# Designing a Nanobody Against 2'-Deoxynucleoside 5'-Phosphate N-Hydrolase 1

## The chemical problem

The target was 2'-deoxynucleoside 5'-phosphate N-hydrolase 1, an enzyme that cuts the base from deoxynucleoside monophosphates. The site addressed here mixed two kinds of surface. Greasy side chains (Met1, Ile31, Leu58, Ile85, Ile105 and Leu123) lay beside charged ones: Lys83 and Lys124 on the positive side, Asp57, Glu99 and Asp103 on the negative. Loops also exposed backbone groups that could hydrogen-bond. A binder had to cover the grease without stranding the charges.

All structures and binding outcomes below were computed; none was measured in a laboratory.

Target sequence: MKAYITCPISHTRERLNLLPEIKKIVEARGIEAFVFKEGGTPEEIFQRDYRELKTSDLLIAEVSERSHGVGIEIGLSYALGLKRILLIERGQYVSKLAEGIPDTILIEYKDSQELKELLDNALK

Starting binder, a nanobody: EVQLVESGGGLVQAGGSLRLFCAASGFTSDYKYTAWLRQAPGKRREWVALIWKDGILMYADSVKDRFTISRDNAKNTVSLQMNSLKPEDTAIYFCARSPPGAPDLWGQGTQVTVSS

Co-folded model of the target and the binder:
């Protein structure tokens, strides 16, 4: 099983710091993890992201801030048949379109410690 | 043709138990997971439990330690054992499965009603 892990990148580093911890939790369960990478031309980024999503079973996306990139990844995950786990900070708004995708797992958290606990408890 | 058919729903008293079954047919062996979801009146459909093809399990926090998802490959079924049922567990329960490269397919659902 393989997970694709992502968050908004362009205007906050707080969410970016969560990705190594999410990766660690996922890998502790024997799940292969790909963490979203910047770098390359727009075409290279999209081709890499699409290839990694297509070979993944699970999307784990931090969604506390709006991001066109994360939105595209969520949409592709539905079409490609991935399971979605969306991580959202308490008090933040998730897009109605993303809310409308059926069978999405939404984990609401107050801080990074609770996020780690809730995600770890969701995975058995 | 691929199908998912849920069964085992019914009326049960609070504190009781119920076992749901999802019969899957027509799927190739390369499906990714099977999930149980539920939808209560006036509420959004929410996930309940999931079993990955490789055997990894996931549970919603609200049902952890009360519900158990399991698979019977000989019968091509996935089941949900529901213990310590609460009125809040009242919902239509749906089975869903992800074929490779395509969105989930859904069953028709089975009603579970938990009386106080």
């Amino acid at each position: 099983m393989k997970a694709y892990i992502t968050c908004p990148i362009s205007h906050t580093r707080e969410r970016l710091n969560l990705l190594p911890e999410i990766k660690k939790i996922v890998e502790a369960r024997g799940i292969e993890a790909f963490v979203f990478k910047e770098g390359g031309t727009p075409e290279e980024i999209f081709q890499r992201d699409y290839r990694e999503l297509k070979t993944s079973d699970l999307l784990i996306a931090e969604v506390s801030e709006r991001s066109h990139g994360v939105g595209i990844e969520i949409g592709l995950s539905y079409a490609l048949g991935l399971k979605r786990i969306l991580l959202i900070e308490r008090g933040q708004y998730v897009s109605k379109l993303a809310e409308g995708i059926p069978d999405t797992i939404l984990i609401e958290y107050k801080d990074s410690q609770e996020l780690k606990e809730l995600l770890d408890n969701a995975l058995k | 043709e691929v199908q998912l058919v849920e069964s085992g729903g019914g009326l049960v008293q609070a504190g009781g138990s119920l076992r749901l079954f999802c019969a899957a047919s027509g799927f190739t062996s390369d499906y990714k997971y099977t999930a149980w979801l539920r939808q209560a009146p006036g509420k959004r459909r929410e996930w309940v439990a999931l079993i990955w093809k490789d055997g990894i399990l996931m549970y919603a926090d609200s049902v952890k330690d009360r519900f158990t998802i399991s698979r019977d490959n000989a019968k091509n079924t996935v089941s949900l054992q529901m213990n310590s049922l609460k009125p809040e567990d009242t919902a239509i329960y749906f089975c869903a499965r992800s074929p490779p490269g395509a969105p989930d397919l859904w069953g028709q659902g089975t009603q579970v009603t938990v009386s106080s």

Residues in both chains are numbered sequentially, so binder positions do not follow an antibody numbering scheme.

In the starting model, the first binding loop (CDR1) placed binder Lys32 near target Ser56 and Asp57, and binder Tyr33 against target Lys83. The second (CDR2) supplied most of the greasy contact through Trp52, Ile56 and Met58. The third (CDR3) ran along target residues 78 to 81, largely through backbone hydrogen bonds. On the framework, binder Arg44 formed a salt bridge with target Glu99.

Each round made one or more substitutions in the template, meaning the best design so far. A variant replaced the template only if it was predicted to bind better.

## 1. Y33H

Binding to the target under Y33H was predicted to be improved, and the variant became the template. Tyr33, in CDR1, had lain against target Lys83, and His33 kept that contact. Elsewhere, binder Asp54 now hydrogen-bonded to the backbone of target Met1, Lys64 did the same at Asn121, and Asp104 formed a salt bridge with Lys83. Backbone hydrogen bonds from binder Leu57 to Lys124 and from Gly101 to Leu80 were lost. The new polar contacts probably outweighed the lost ones.

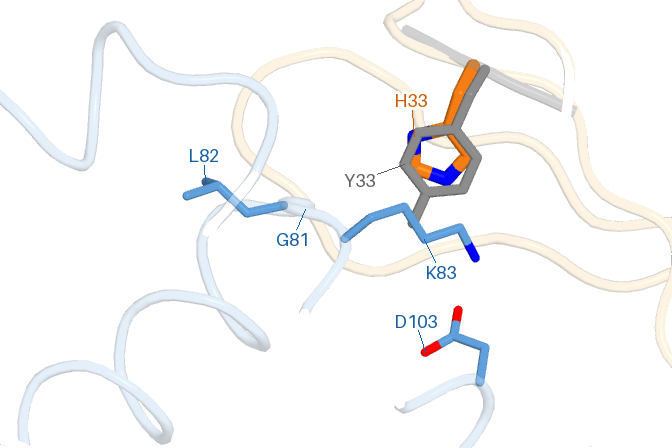
Y33H in close-up, with the old side chain in gray, the new one in orange and target residues Gly81, Leu82, Lys83 and Asp103 in blue. In every panel, a dashed line is a polar contact in that particular model; only those that persist from model to model count as bonds in the text.

## 2. A35G + D54I + Y59F

By the model's reckoning, the A35G + D54I + Y59F variant was a far weaker binder than the template, which stayed in place. Ala35, at the end of CDR1, had only grazed target Lys83, and Tyr59 in CDR2 had made slight contact with Ala122 and Lys124. Asp54, also in CDR2, had hydrogen-bonded through its side chain to the backbone of Met1. The variant had no reliable predicted placement, so its new contacts cannot be described. Isoleucine cannot make aspartate's hydrogen bond, which may have contributed, but the three changes were not separated.

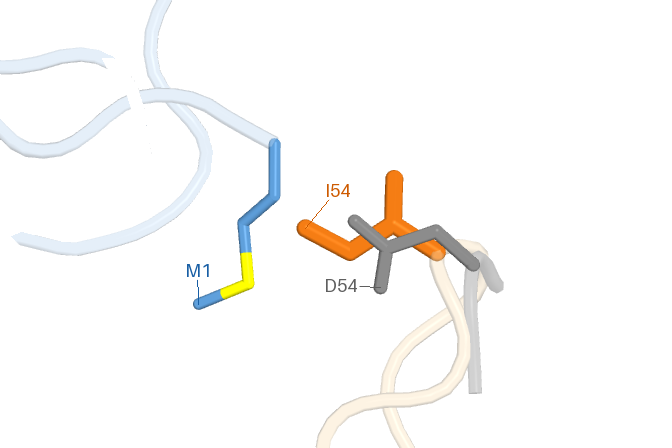
D54I laid onto the earlier design's pose, with target Met1.

## 3. L57F

Now, when it came to L57F, predicted binding to the target got much worse, and the template was retained. Leu57, in CDR2, had touched target Ala122, Leu123 and Lys124 only lightly. With phenylalanine there, the model no longer gave a dependable placement. The larger, rigid ring was perhaps too bulky for this spot.

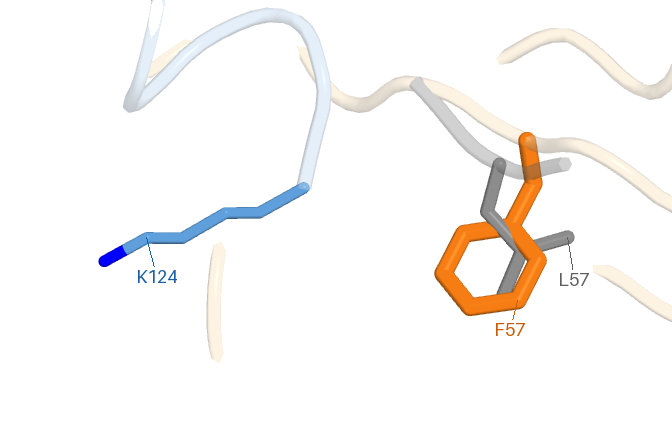
L57F in close-up, with target Lys124.

## 4. H33E

H33E vs. the template (predicted binding): a large advantage to the template, which carried on. The histidine had rested against target Lys83; no trustworthy placement emerged for the glutamate. Simple charge pairing would have favored an acid beside a lysine, so the known contacts do not explain this result.

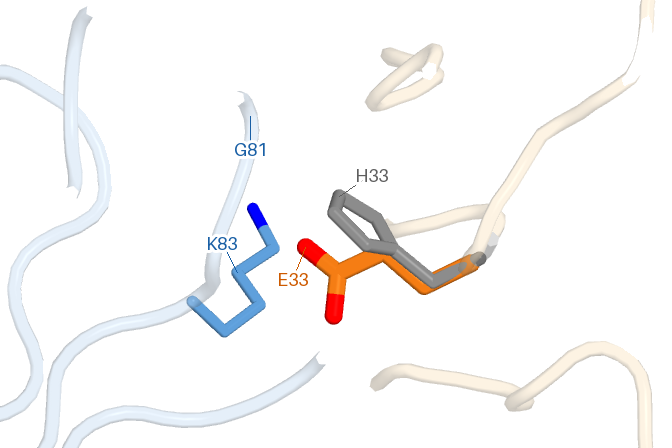
H33E laid onto the earlier design's pose, with target Gly81 and Lys83.

## 5. A102V

Binder with A102V: a much weaker predicted hit than the template, so the substitution was dropped. Ala102, in CDR3, had sat lightly against target Ala79, Leu80 and Gly81. The valine variant could not be placed with confidence. Valine's extra, branched bulk may have been hard to fit where the loop ran so close to the target.

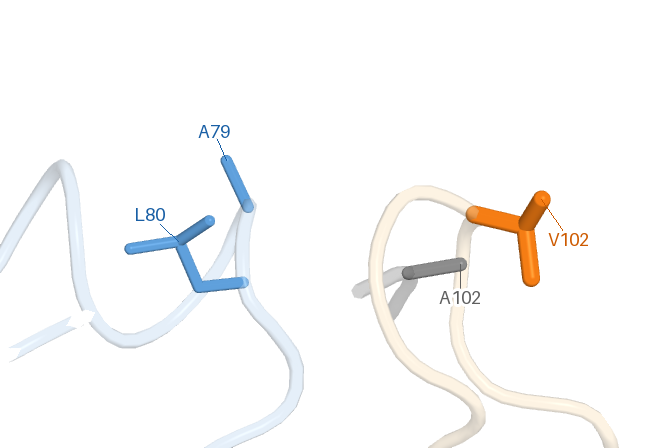
A102V laid onto the earlier design's pose, with target Ala79 and Leu80.

## 6. H33S + I56L + Y59T

The binder was changed by H33S + I56L + Y59T. What followed for predicted binding was impairment, and the template stood. Ser33 kept only a trace of histidine's contact with target Lys83. Leu56 still covered Met1 and Ile31, as isoleucine had, and the backbone of Thr59 hydrogen-bonded to that of Ala122. Other gains were a salt bridge from binder Lys32 to Asp57, a hydrogen bond from Ser98 to Lys83 and a backbone bond from Gly101 to Leu80. Asp54 lost its hydrogen bond to Met1. The smaller residue at 33 may have cost useful contact, but no single change can be blamed.

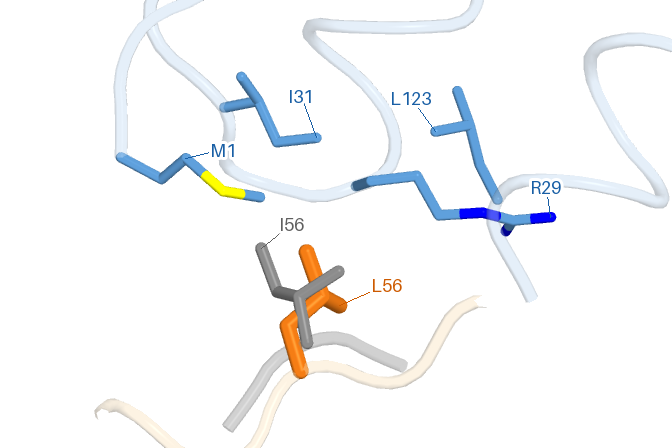
I56L in close-up, with target Met1, Arg29, Ile31 and Leu123.

## 7. K32A

Binding to the target under K32A was predicted to be severely impaired, leaving the template as it was. Lys32, in CDR1, had hydrogen-bonded through its side chain to the backbone of target Ser56 and Leu80. Alanine has neither the length nor the charged group to do this, a likely reason that the predicted placement fell apart.

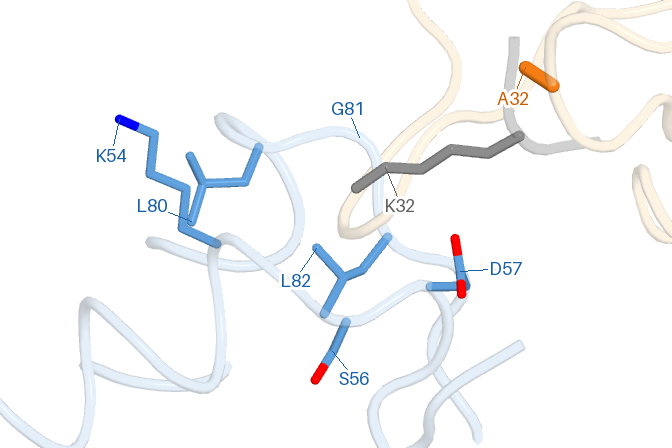
K32A laid onto the earlier design's pose, with target Lys54, Ser56, Asp57, Leu80, Gly81 and Leu82.

## 8. M58W

By the model's reckoning, the M58W variant was a far weaker binder than the template, and it was set aside. Met58, in CDR2, had covered target Ile85, Ala122 and Leu123 with a slim, flexible side chain. The tryptophan version had no convincing placement. Tryptophan is greasy too, so size and rigidity are likelier culprits than polarity.

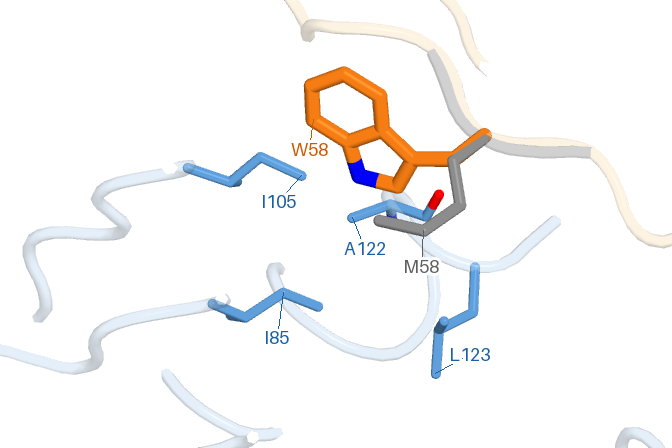
M58W laid onto the earlier design's pose, with target Ile85, Ile105, Ala122 and Leu123.

## 9. W52F

Now, when it came to W52F, predicted binding to the target got better, and Phe52 entered the template. Trp52, in CDR2, had lain across target Met1, Asp57, Leu58 and Lys83, and phenylalanine touched the same four residues. The contact list therefore does not explain the gain. A smaller aromatic ring may simply have fitted with less strain.

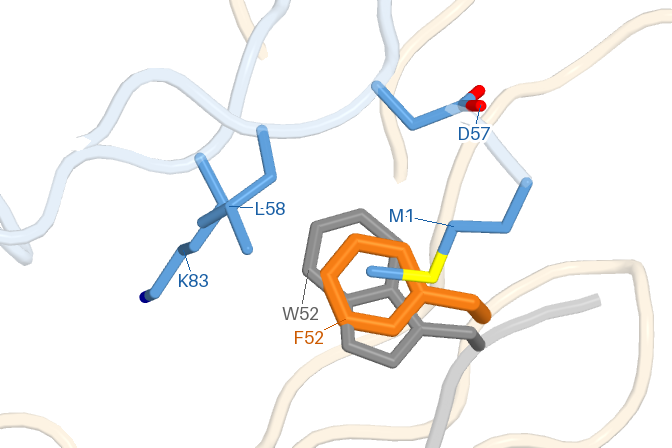
W52F in close-up, with target Met1, Asp57, Leu58 and Lys83.

## 10. K32L + F52W + L57V

K32L + F52W + L57V vs. the template (predicted binding): a large advantage to the template, which was kept. Lys32 had hydrogen-bonded to the backbone of target Ser56, Phe52 had covered Met1, Asp57, Leu58 and Lys83, and Leu57 had brushed Leu123 and Lys124. None of the replacements could be placed reliably. F52W on its own would only have restored the previous template, which did have a dependable pose, so the collapse must have involved K32L, L57V or both. Leucine's lack of a charged, hydrogen-bonding group is a plausible part of it.

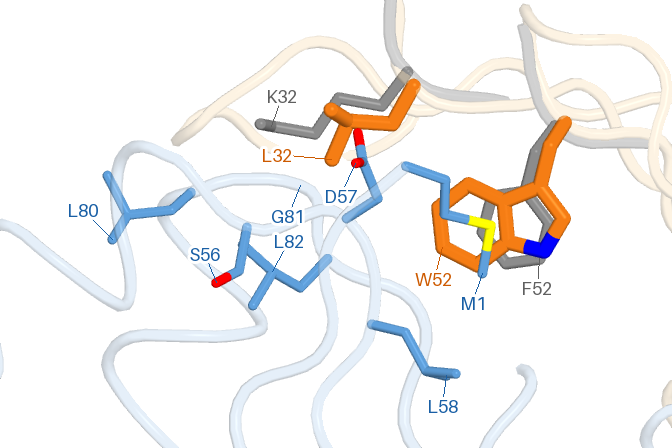
F52W and K32L laid onto the earlier design's pose, with target Met1, Ser56, Asp57, Leu58, Leu80, Gly81 and Leu82.

## 11. H33W

Binder with H33W: a weaker predicted hit than the template, so His33 remained. The histidine had touched only target Lys83. The tryptophan side chain hydrogen-bonded to the backbone of Gly81 and also covered Leu82, Lys83 and Asp103. Binder Lys32 gained contact with Gly81 and Leu82, and the backbone of Tyr59 bonded to that of Ala122, while Pro103 lost its contact with Ala79. More contact did not mean better predicted binding here, and the contacts do not show why.

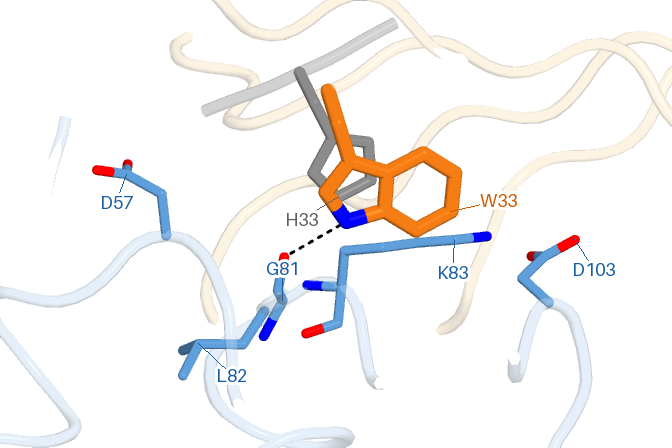
H33W in close-up, with target Asp57, Gly81, Leu82, Lys83 and Asp103.

## 12. L57G

The binder was changed by L57G. What followed for predicted binding was severe impairment, and the template went forward unaltered. Leu57 had lightly touched target Leu123 and Lys124; Gly57 kept only a faint contact with Leu123. Binder Lys32 and Tyr59 made the same gains as in the previous round. Against that, Lys64 lost its hydrogen bond to Asn121, Ser98 its contact with Gly81, and Pro103 its contact with Tyr78. Glycine offers no side chain and loosens the backbone, which may be why contacts slipped elsewhere.

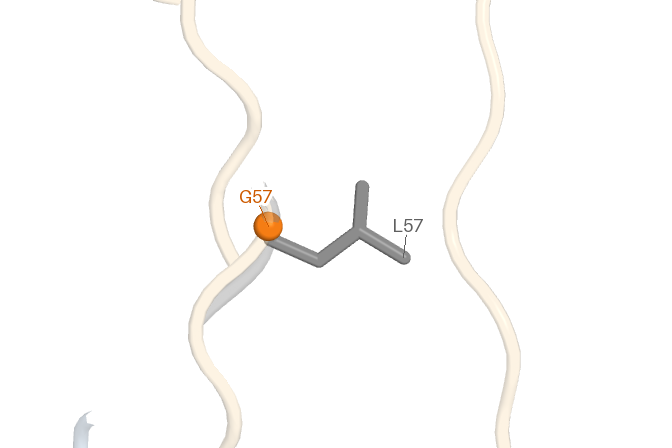
L57G in close-up, with no target residue close enough to be drawn.

## 13. I56M

Binding to the target under I56M was predicted to be preserved, a tie that left the template unchanged. Ile56, in CDR2, had covered target Met1 and Ile31. Met56 did the same and also reached Leu123. The two side chains are similarly greasy and similar in size, which probably accounts for the small difference.

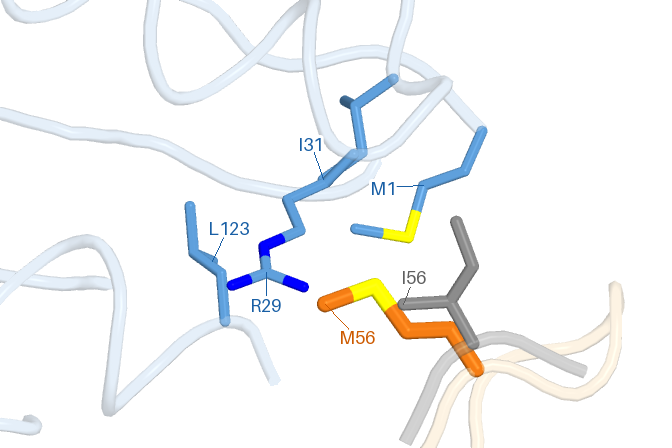
I56M in close-up, with target Met1, Arg29, Ile31 and Leu123.

## 14. A102G

By the model's reckoning, the A102G variant was a weaker binder than the template, and Ala102 stayed. Both residues formed the backbone hydrogen bond with target Gly81, so that contact cannot explain the loss. Glycine makes a loop more flexible, and holding it in its bound shape may have cost more.

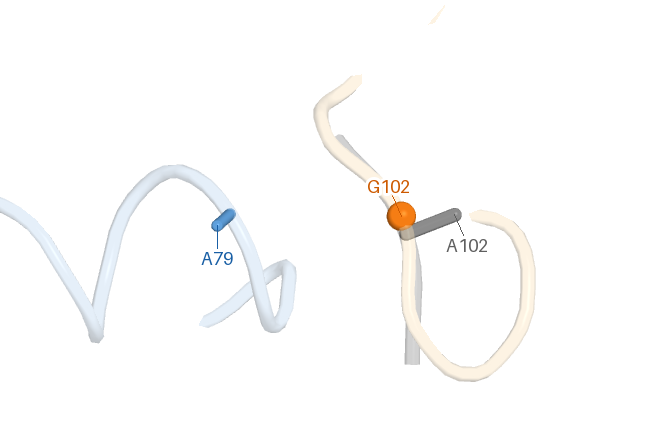
A102G in close-up, with target Ala79.

## 15. F52L + S98G + A102M

Now, when it came to F52L + S98G + A102M, predicted binding to the target got much worse, and the template was left alone. Phe52 had covered target Met1, Asp57, Leu58 and Lys83. In CDR3, Ser98 had rested on Gly81, while Ala102 had shared a backbone hydrogen bond with that same residue. The variant gave no credible placement. Methionine's added length at the close-fitting position 102 may have hurt, but the changes were never separated.

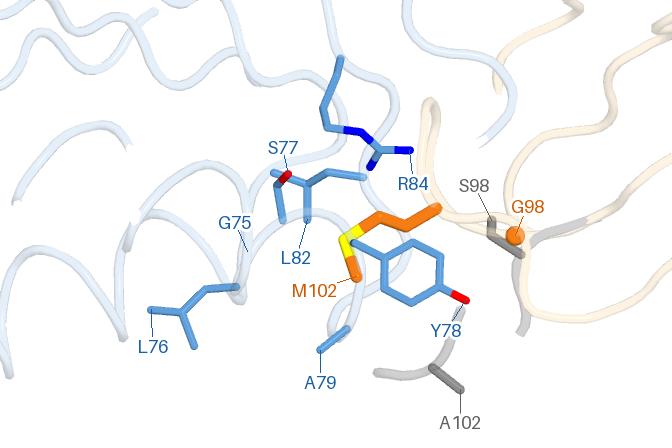
A102M and S98G laid onto the earlier design's pose, with target Gly75, Leu76, Ser77, Tyr78, Ala79, Leu82 and Arg84.

## 16. L57D + M58F + A102P

L57D + M58F + A102P vs. the template (predicted binding): a large advantage to the template, which again held its place. Leu57 had lightly touched target Leu123 and Lys124, Met58 had covered Ile85, Ala122 and Leu123, and Ala102 had formed its backbone bond with Gly81. No new contacts could be assigned with confidence. Proline lacks the backbone N–H that other residues can use for hydrogen bonding, one possible cause among three.

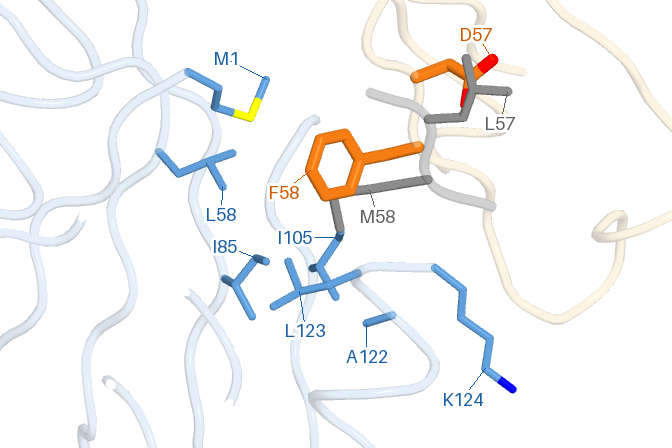
M58F and L57D in close-up, with target Met1, Leu58, Ile85, Ile105, Ala122, Leu123 and Lys124.

## 17. H33W + L57M + D104A

Binder with H33W + L57M + D104A: a stronger predicted hit than the template, so all three substitutions were carried forward. Trp33 hydrogen-bonded to the backbone of target Gly81 and covered Leu82, Lys83 and Asp103, as it had when tried alone. The backbone of Met57 bonded to that of Lys124, a link Leu57 had lacked in the template. In CDR3, Asp104 had sat near target Asp103, like charge facing like; Ala104 removed that repulsion, a plausible source of benefit. Binder Lys32 and Tyr59 also gained contacts, while Leu37 lost one with Asp103. Since H33W alone had been predicted to weaken binding, at least one partner mattered, but which one is unresolved.

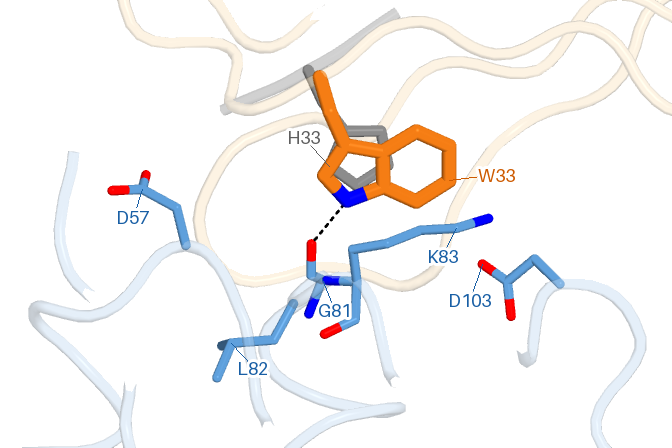
H33W in close-up, with target Asp57, Gly81, Leu82, Lys83 and Asp103.

## 18. K32V + D54Y + M57W

The binder was changed by K32V + D54Y + M57W. What followed for predicted binding was severe impairment, and the template was not altered. Lys32 had hydrogen-bonded to the backbone of target Ser56, formed a salt bridge with Asp57 and lain against Gly81. Asp54 had bonded to the backbone of Met1, and the backbone of Met57 to that of Lys124. The variant's placement was too uncertain to read. Valine cannot replace lysine's charge opposite Asp57, a likely contributor, though the other two changes may have mattered as much.

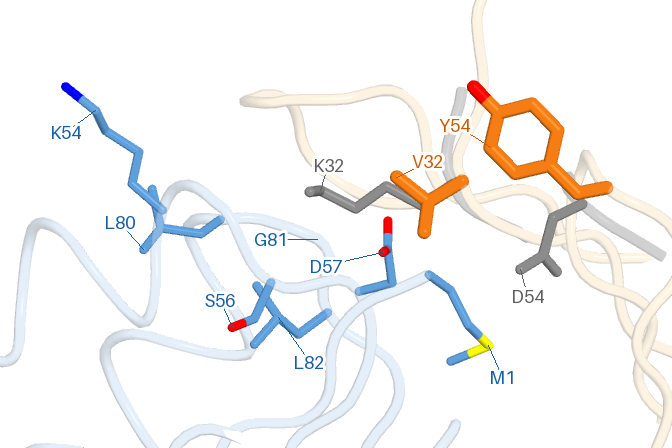
K32V and D54Y laid onto the earlier design's pose, with target Met1, Lys54, Ser56, Asp57, Leu80, Gly81 and Leu82.

## 19. F52T + A102S + P103G

Binding to the target under F52T + A102S + P103G was predicted to be severely impaired, and the template survived. Phe52 had covered target Met1, Asp57, Leu58 and Lys83. Ala102 had made backbone hydrogen bonds with Ala79 and Gly81, and Pro103 had lain against Tyr78 and Ala79. No firm placement was found for the variant. Threonine offers far less greasy surface than phenylalanine, which may have contributed, but the three effects cannot be divided.

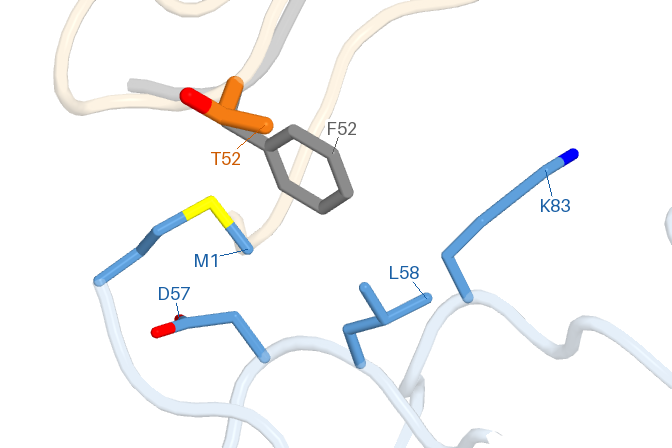
F52T laid onto the earlier design's pose, with target Met1, Asp57, Leu58 and Lys83.

## The final design

The best design overall was the template from round 17. It differed from the start by Y33W, W52F, L57M and D104A, and was predicted to bind far better than the starting nanobody.

Final binder sequence: EVQLVESGGGLVQAGGSLRLFCAASGFTSDYKWTAWLRQAPGKRREWVALIFKDGIMMYADSVKDRFTISRDNAKNTVSLQMNSLKPEDTAIYFCARSPPGAPALWGQGTQVTVSS

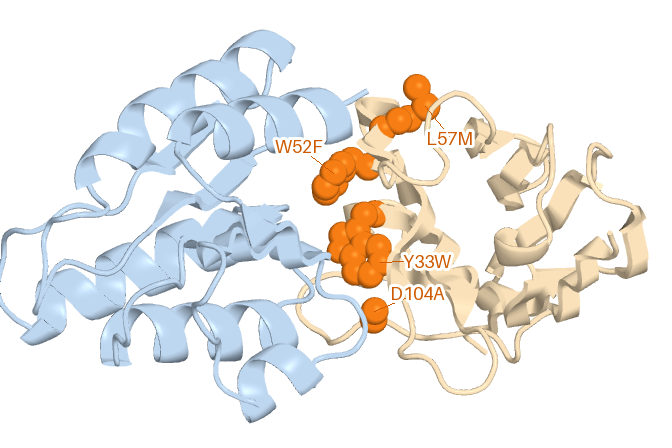
The whole final complex, with the target in pale blue, the binder in pale orange and the side chains that differ from the start as orange spheres.

## What this target wants from a binder

The predictions favor a long, positively charged side chain at binder position 32, where lysine meets target Ser56 and Asp57. Alanine alone was heavily penalized, and leucine and valine appeared only in failed combinations. Position 54 seems to suit aspartate, which bonds to the backbone of Met1, though its replacements were never tested alone.

Position 52 favors a flat aromatic over Met1, Leu58 and Lys83, with phenylalanine predicted to be better than tryptophan. Leucine and threonine failed there, but only alongside other changes. Position 56 accepts isoleucine or methionine equally well. Position 58 favors methionine against Ile85 and Leu123, and tryptophan is best avoided.

Position 57 appears to want a flexible, medium-sized greasy residue: leucine served, and methionine was part of the best design. Phenylalanine and glycine were each strongly disfavored alone. Position 102 favors alanine, since glycine was worse and valine far worse.

Position 33 depends on its surroundings. Histidine was predicted to improve on tyrosine, and tryptophan helped only together with L57M and D104A. Glutamate is one to avoid, despite the nearby lysine. At position 104, the predictions hint that a neutral residue suits the neighborhood of Asp103 better than an acid does, but that change was never isolated.

Some of the interface was never varied, including binder Arg44, which pairs with target Glu99, and Trp47 and Trp106, which cover Ile105 and the Pro102–Asp103 stretch. The models give reason to keep these residues, but no test of what would happen without them.